# Reshaping a helical minibinder against Arabidopsis PAP11

The site on PAP11, a probable plastid-lipid-associated protein from Arabidopsis thaliana, posed a mixed chemical problem: aromatic and aliphatic side chains lay among lysines and glutamates. A 95-residue minibinder had to cover the oily groups while accommodating the charges. All structures and binding effects described here were predicted by computation, and none was measured.

Target sequence: CSIFANPAQRAKRKLLELISEEDRGLRTQKDPKKRDEIVNAIESMTVIGRSSITTDDSLSATWRLLWTTEKEQLFIIEKAGLFGTTAGDVLQVIDVNKRILNNVITFPPDGVFFVRSDIDIASPQRVNFRFNSAVLRGKNWELPLPPFGKGWFENVYMDGEIRVAKDIRGDYLIVDRAPYNWTESFV

Starting binder: SPETYLEQAKELLREAKELARQAVEEDRAGNYQEALDLYFQAIWKLLMALFELELALEQETDPSRREQLERLIKELEDKIREYLERALQLEEKLS

The predicted pose of the binder on its target:
Amino acid sequence: CSIFANPAQRAKRKLLELISEEDRGLRTQKDPKKRDEIVNAIESMTVIGRSSITTDDSLSATWRLLWTTEKEQLFIIEKAGLFGTTAGDVLQVIDVNKRILNNVITFPPDGVFFVRSDIDIASPQRVNFRFNSAVLRGKNWELPLPPFGKGWFENVYMDGEIRVAKDIRGDYLIVDRAPYNWTESFV
Amino acid sequence: SPETYLEQAKELLREAKELARQAVEEDRAGNYQEALDLYFQAIWKLLMALFELELALEQETDPSRREQLERLIKELEDKIREYLERALQLEEKLS
Repeated sequence: CSIFANPAQRAKRKLLELISEEDRGLRTQKDPKKRDEIVNAIESMTVIGRSSITTDDSLSATWRLLWTTEKEQLFIIEKAGLFGTTAGDVLQVIDVNKRILNNVITFPPDGVFFVRSDIDIASPQRVNFRFNSAVLRGKNWELPLPPFGKGWFENVYMDGEIRVAKDIRGDYLIVDRAPYNWTESFV
Repeated sequence: SPETYLEQAKELLREAKELARQAVEEDRAGNYQEALDLYFQAIWKLLMALFELELALEQETDPSRREQLERLIKELEDKIREYLERALQLEEKLS
């Protein structure tokens, strides 16, 4: 019937509902049962997204964090209060043709934690990355940080609105397409 | 293991203390931009140490050792606030 969502739309809606009150993952860290529910919903999206190409030009976007299990990112978000601020949008800025991924954590009004990475497409759903450089920046200062690490992530589902990924460490990432483009000159 | 994370936190804390010592010397000499940069380097090392301590706490099951880790975490947060307060004062002077 045309008034009922198809199975893929129902799975997507369920996932988005499950993560909506999780504070980008900070609450989930304290709730293993909720984490399991979300991971199960991610596996449903993985099945729906299998055989799709999620590394074509449509991957190029400014992506906004909706939910993650990555402890480093969640730590930085959580500790923004020590600096008298809150973490704003948390972004992945990807340009497949230029082979770049920039990870950004914003701290309004002027703060930014920014990591530049090179990427390459390893398979229809897998992207390899290597961190190039990192900076922590405020209004009148900038601190270069040593870059570290490399890895991969797989976009197990992607559509015009969201992307769901798993990485080499077993962490999960759910992002949506921002209604804006982020550039370094924003700060 | 909790012991491994604690060892890494101690090394990072040692590095932060040296950077903070240097920041204070530049601050006293009136070299405010240099002091500011060093304070933020120290703060970053303290954040890295704090992350390691939180990983240690996550794995620690002994109530007494958990209490010790929680006290260390609180102390590091207080030190971050202290250095940040001075860094922001320096930033105001430079603006």

The starting binder used its second and third helices. Its Leu47, Leu50 and Phe51 gathered around target Phe75, its Ile43 and Leu84 met target Phe83, and its Phe40 lay against target Trp141. Binder glutamates paired with target Lys71 and Lys79. Each trial was built on and compared with the reference, meaning the best design so far.

## Trial 1: M48R and L88R

The bottom line on M48R with L88R was poorer predicted binding. Binder position 48 made no lasting contact as either residue. The binder's new Arg88 hydrogen-bonded to the backbone of target Phe83, and its Ile80 reached target Leu82, but its Glu91 lost both packing and a hydrogen bond with target Asn140. That exchange may have been unfavorable.

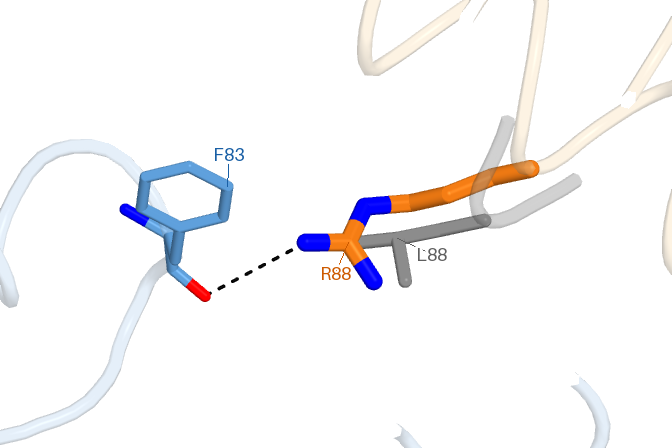
L88R beside target Phe83, with the old side chain in gray, the new one in orange and the target residue in blue. Throughout, dashed lines are the polar contacts of just the one model drawn; the discussion ignores those that don't recur across predictions.

## Trial 2: M48R

With M48R alone, predicted binding went down slightly. Neither methionine nor arginine held a steady contact with the target, so the contacts did not explain the decline. The starting design remained the reference.

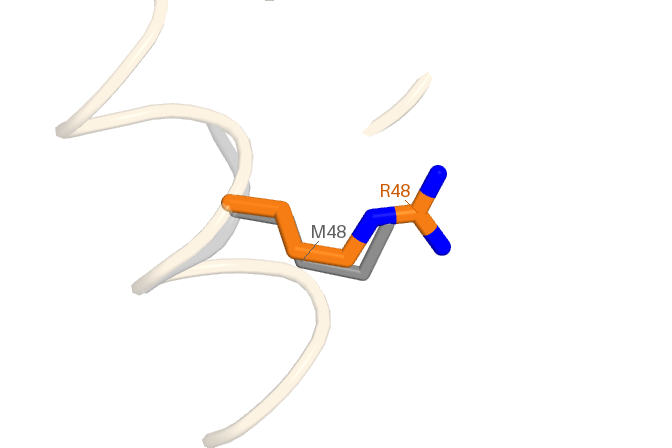
M48R, with no target residue near enough to be drawn.

## Trial 3: L47F, M48R and L55E

The L47F, M48R and L55E variant was predicted to gain affinity. Binder Leu47 had touched target Phe75 and Phe83, and the larger phenylalanine also reached Ile76 and Lys79. Binder Glu55 formed a salt bridge with target Lys71, which leucine had only grazed. Fuller packing and charge pairing were both plausible causes, though neither was isolated. All three mutations entered the reference.

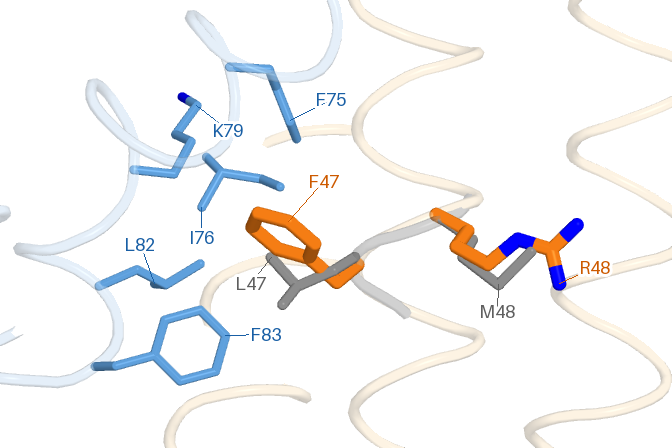
L47F and M48R with target Phe75, Ile76, Lys79, Leu82 and Phe83.

## Trial 4: F40I, F47D, L50Y and E54M

Once the binder acquired F40I, F47D, L50Y and E54M, the modelled complex was far less stable. The binder also sat differently. Its residues 47, 50 and 54 left target Phe75 for the region around Pro146, Phe148, Ile168 and Arg169, and its residue 40 moved from target Trp141 to Leu143. The cost of burying aspartate in a hydrophobic patch may have driven the shift, although the other mutations could have contributed.

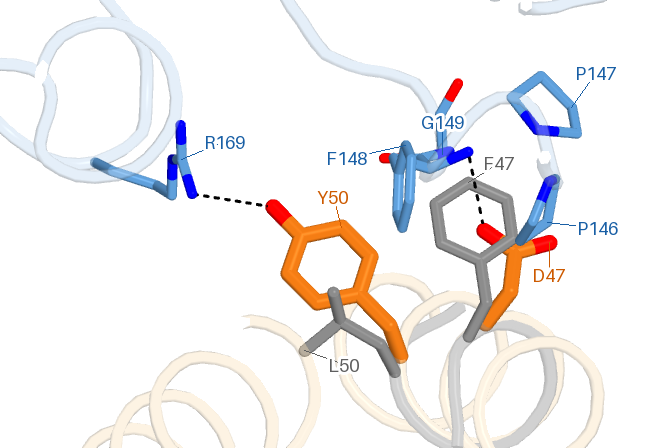
F47D and L50Y, with the old binder laid onto the new pose, near target Pro146, Phe148, Gly149 and Arg169.

## Trial 5: D37Y, E55L and L88R

The computed affinity of the D37Y, E55L and L88R variant came out slightly behind the reference. Binder Tyr37 lay against target Leu143 and Pro144, where aspartate had made no steady contact. However, binder Leu55 gave up the salt bridge to target Lys71, and binder Arg88 found no partner. The added packing apparently fell short of offsetting the other changes.

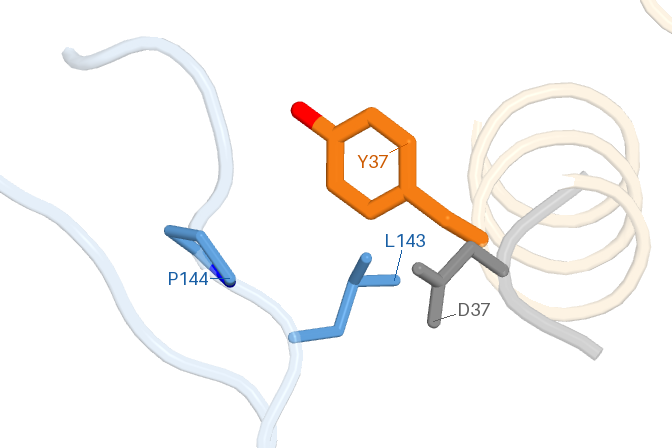
D37Y beside target Leu143 and Pro144.

## Trial 6: F51A, E77I and I80L

For F51A, E77I and I80L, the prediction was much poorer binding. The binder could not be placed reliably, so its new contacts were unknown. In the reference, binder Phe51 had covered target Lys71, Glu72 and Phe75, binder Glu77 had paired with target Lys79, and binder Ile80 had touched target Leu82 and Phe83. Removing an aromatic ring and a salt bridge together probably took away too much support.

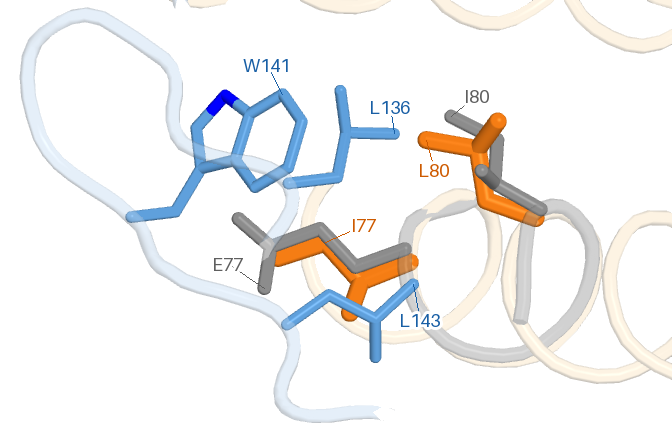
I80L and E77I, with the old binder laid onto the new pose, near target Leu136, Trp141 and Leu143.

## Trial 7: D37L, E55W and L88R

With D37L, E55W and L88R, predicted binding fell sharply. Binder Trp55 rested against target Lys71 but could not pair with its charge as glutamate had, while binder Leu37 only brushed target Trp141, Glu142 and Leu143. As in trial 1, binder Arg88 bonded to the backbone of target Phe83 and binder Glu91 let go of target Asn140. Tryptophan may have been too bulky at position 55, but it was not tested alone.

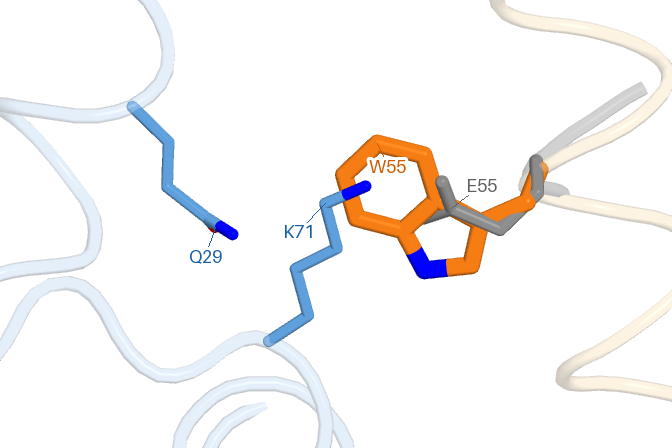
E55W beside target Gln29 and Lys71.

## Trial 8: D37L, E55L, I80F and L88R

The D37L, E55L, I80F and L88R variant was predicted to gain a little affinity. Binder Leu36 and Leu37 settled against target Trp141. Binder Phe80 covered target Leu82 and Phe83 as isoleucine had, and binder Arg88 bonded to the Phe83 backbone. Losses included the salt bridges from binder Glu54 and Glu55 to target Lys79 and Lys71, respectively. Extra nonpolar burial may have narrowly outweighed them. All four mutations were carried forward.

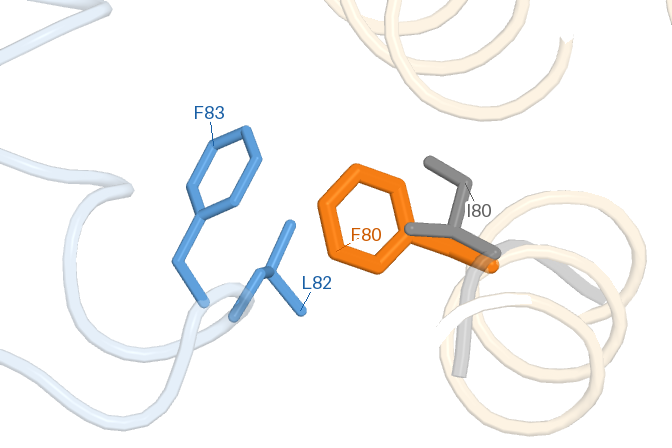
I80F beside target Leu82 and Phe83.

## Trial 9: F40L and F80I

With F40L and F80I in the binder, the modelled complex was about as stable as before. Both smaller side chains kept their partners: binder Leu40 met target Trp141, and binder Ile80 met target Leu82 and Phe83. The binder regained its Glu54 salt bridge but lost contacts from Leu37, Arg88 and Glu91. Neither ring seemed essential, and the reference was unchanged.

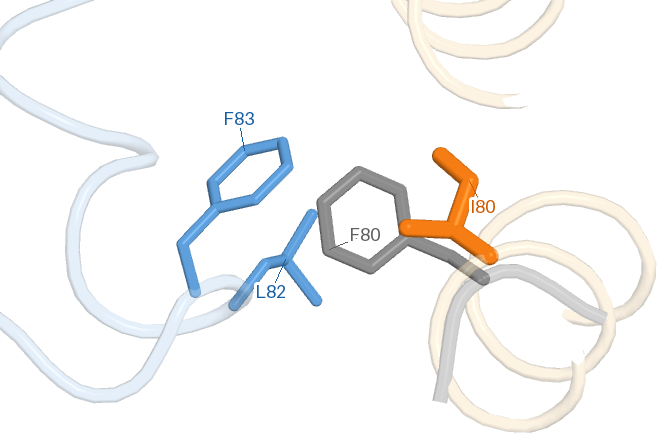
F80I beside target Leu82 and Phe83.

## Trial 10: F51W and F80I

Set against the reference, the F51W and F80I variant came out behind in predicted affinity. Both positions kept their target partners, although binder Glu91 lost a hydrogen bond to the backbone of target Lys139. Because that loss and F80I had both been tolerated in trial 9, the likelier cause was a poorer fit of tryptophan against target Lys71, Glu72 and Phe75.

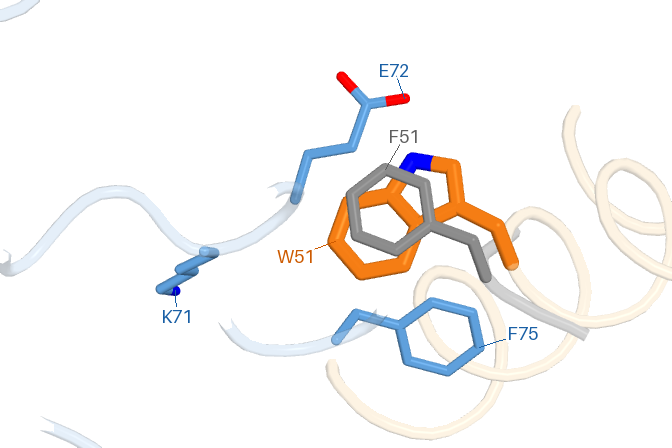
F51W beside target Lys71, Glu72 and Phe75.

## Trial 11: F47W and F80I

The bottom line on F47W with F80I was far weaker predicted binding. Binder Trp47 touched the same target residues as phenylalanine, while binder residue 80 kept target Phe83 but lost Leu82. These contacts did not explain so large a drop. Possibly the space between target Phe75 and Phe83 suited a phenyl ring but was too tight for an indole.

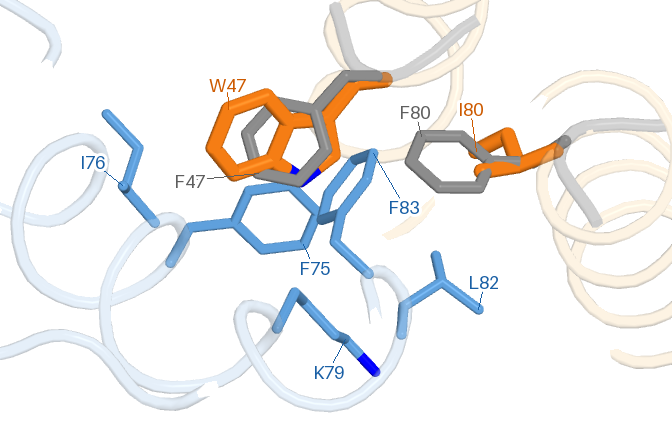
F47W and F80I with target Phe75, Ile76, Lys79, Leu82 and Phe83.

## Trial 12: W44F and R48W

With W44F and R48W, predicted binding went up slightly. Binder Phe44 retained target Phe113 and Leu145 but no longer reached Leu136. Binder Trp48 leaned on target Glu72 and Ile76, from a position where neither methionine nor arginine had made steady contact. Covering that surface may have supplied the gain, though the mutations were not separated. Both joined the reference.

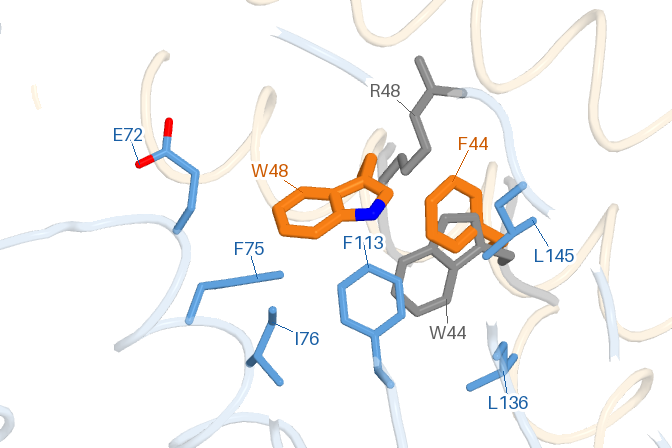
W44F and R48W with target Glu72, Ile76, Phe113, Leu136 and Leu145.

## Trial 13: F40V

The F40V variant was predicted to lose affinity. Binder Val40 still met target Trp141 and also touched Leu143. Farther along the helix, however, binder Glu54 left target Phe75 and binder Glu58 lost its salt bridge to target Lys71. Since leucine had been tolerated at position 40, valine may have been too short to keep the helix seated.

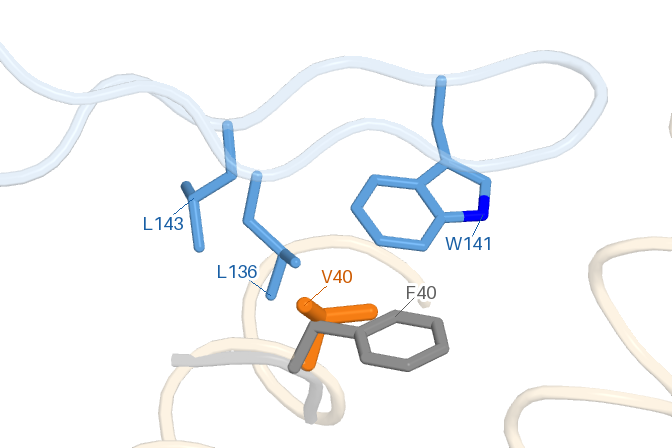
F40V beside target Leu136, Trp141 and Leu143.

## Trial 14: L55E, F80I and L84M

After the binder acquired L55E, F80I and L84M, the computed stability of the complex was about the same. Binder Glu55 restored the salt bridge to target Lys71. Binder Met84 took over leucine's contact with target Phe83, while binder Ile80 touched only target Leu82. Small gains and losses may have cancelled, and none of the mutations was kept.

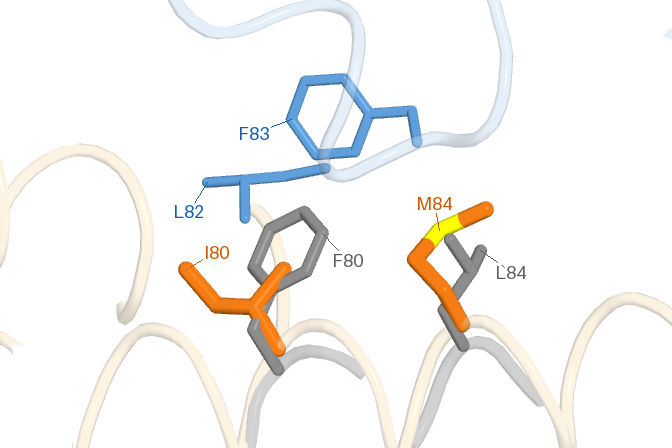
F80I and L84M beside target Leu82 and Phe83.

## Trial 15: L55E and L84M

The predicted affinity of the L55E and L84M variant came out roughly even with the reference, which was retained. Binder Glu55 again paired with target Lys71, and binder Met84 again met target Phe83. The salt bridge perhaps repaid little more than the cost of stripping water from its charges. Comparison with trial 14 suggested that phenylalanine and isoleucine served about equally at binder position 80.

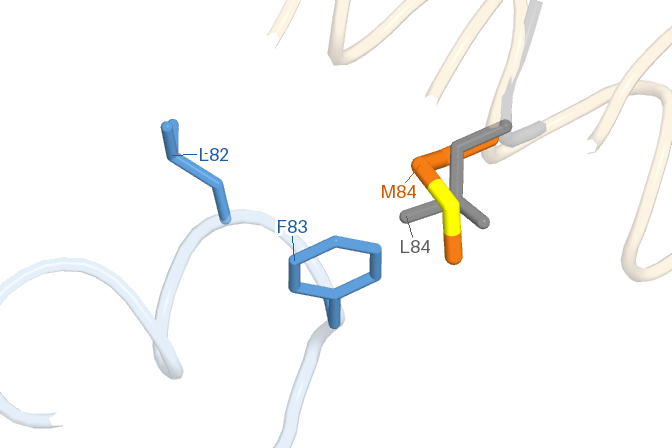
L84M beside target Leu82 and Phe83.

## The design carrying D37L, W44F, L47F, M48W, I80F and L88R

The best design was that of trial 12, which built on trials 3 and 8, with position 55 back at its original leucine. It was predicted to bind far better than the starting binder, and its interface was modelled with confidence.

Final binder: SPETYLEQAKELLREAKELARQAVEEDRAGNYQEALLLYFQAIFKLFWALFELELALEQETDPSRREQLERLIKELEDKFREYLERARQLEEKLS

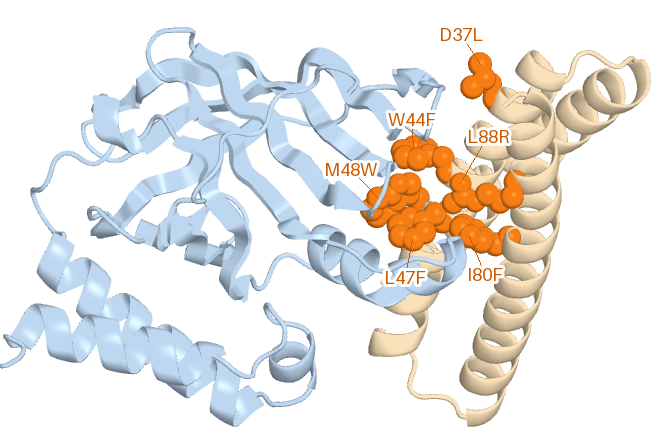
The whole final complex, with the target in pale blue, the binder in pale orange and side chains that differ from the start as orange spheres.

## What PAP11 wanted from a binder

The predictions favored closely fitted hydrophobic cover over target Phe75, Ile76 and Phe83, with phenylalanine at binder positions 47 and 51. They slightly favored binder Trp48 together with Phe44, the latter facing target Phe113 and Leu145. Target Trp141 was served by binder Leu37 and by phenylalanine or leucine at position 40. Near target Leu82 and Phe83, the binder tolerated phenylalanine or isoleucine at 80 and leucine or methionine at 84.

The best design kept binder Glu58 and Glu77 opposite target Lys71 and Lys79, while another glutamate at 55 appeared optional. Its Arg88 bonded to the target backbone but was never shown to help alone. The predictions disfavored valine at binder position 40 and, with the caveat that these came alongside other mutations, tryptophan at 47, 51 or 55, aspartate at 47, and the joint removal of Phe51 and Glu77.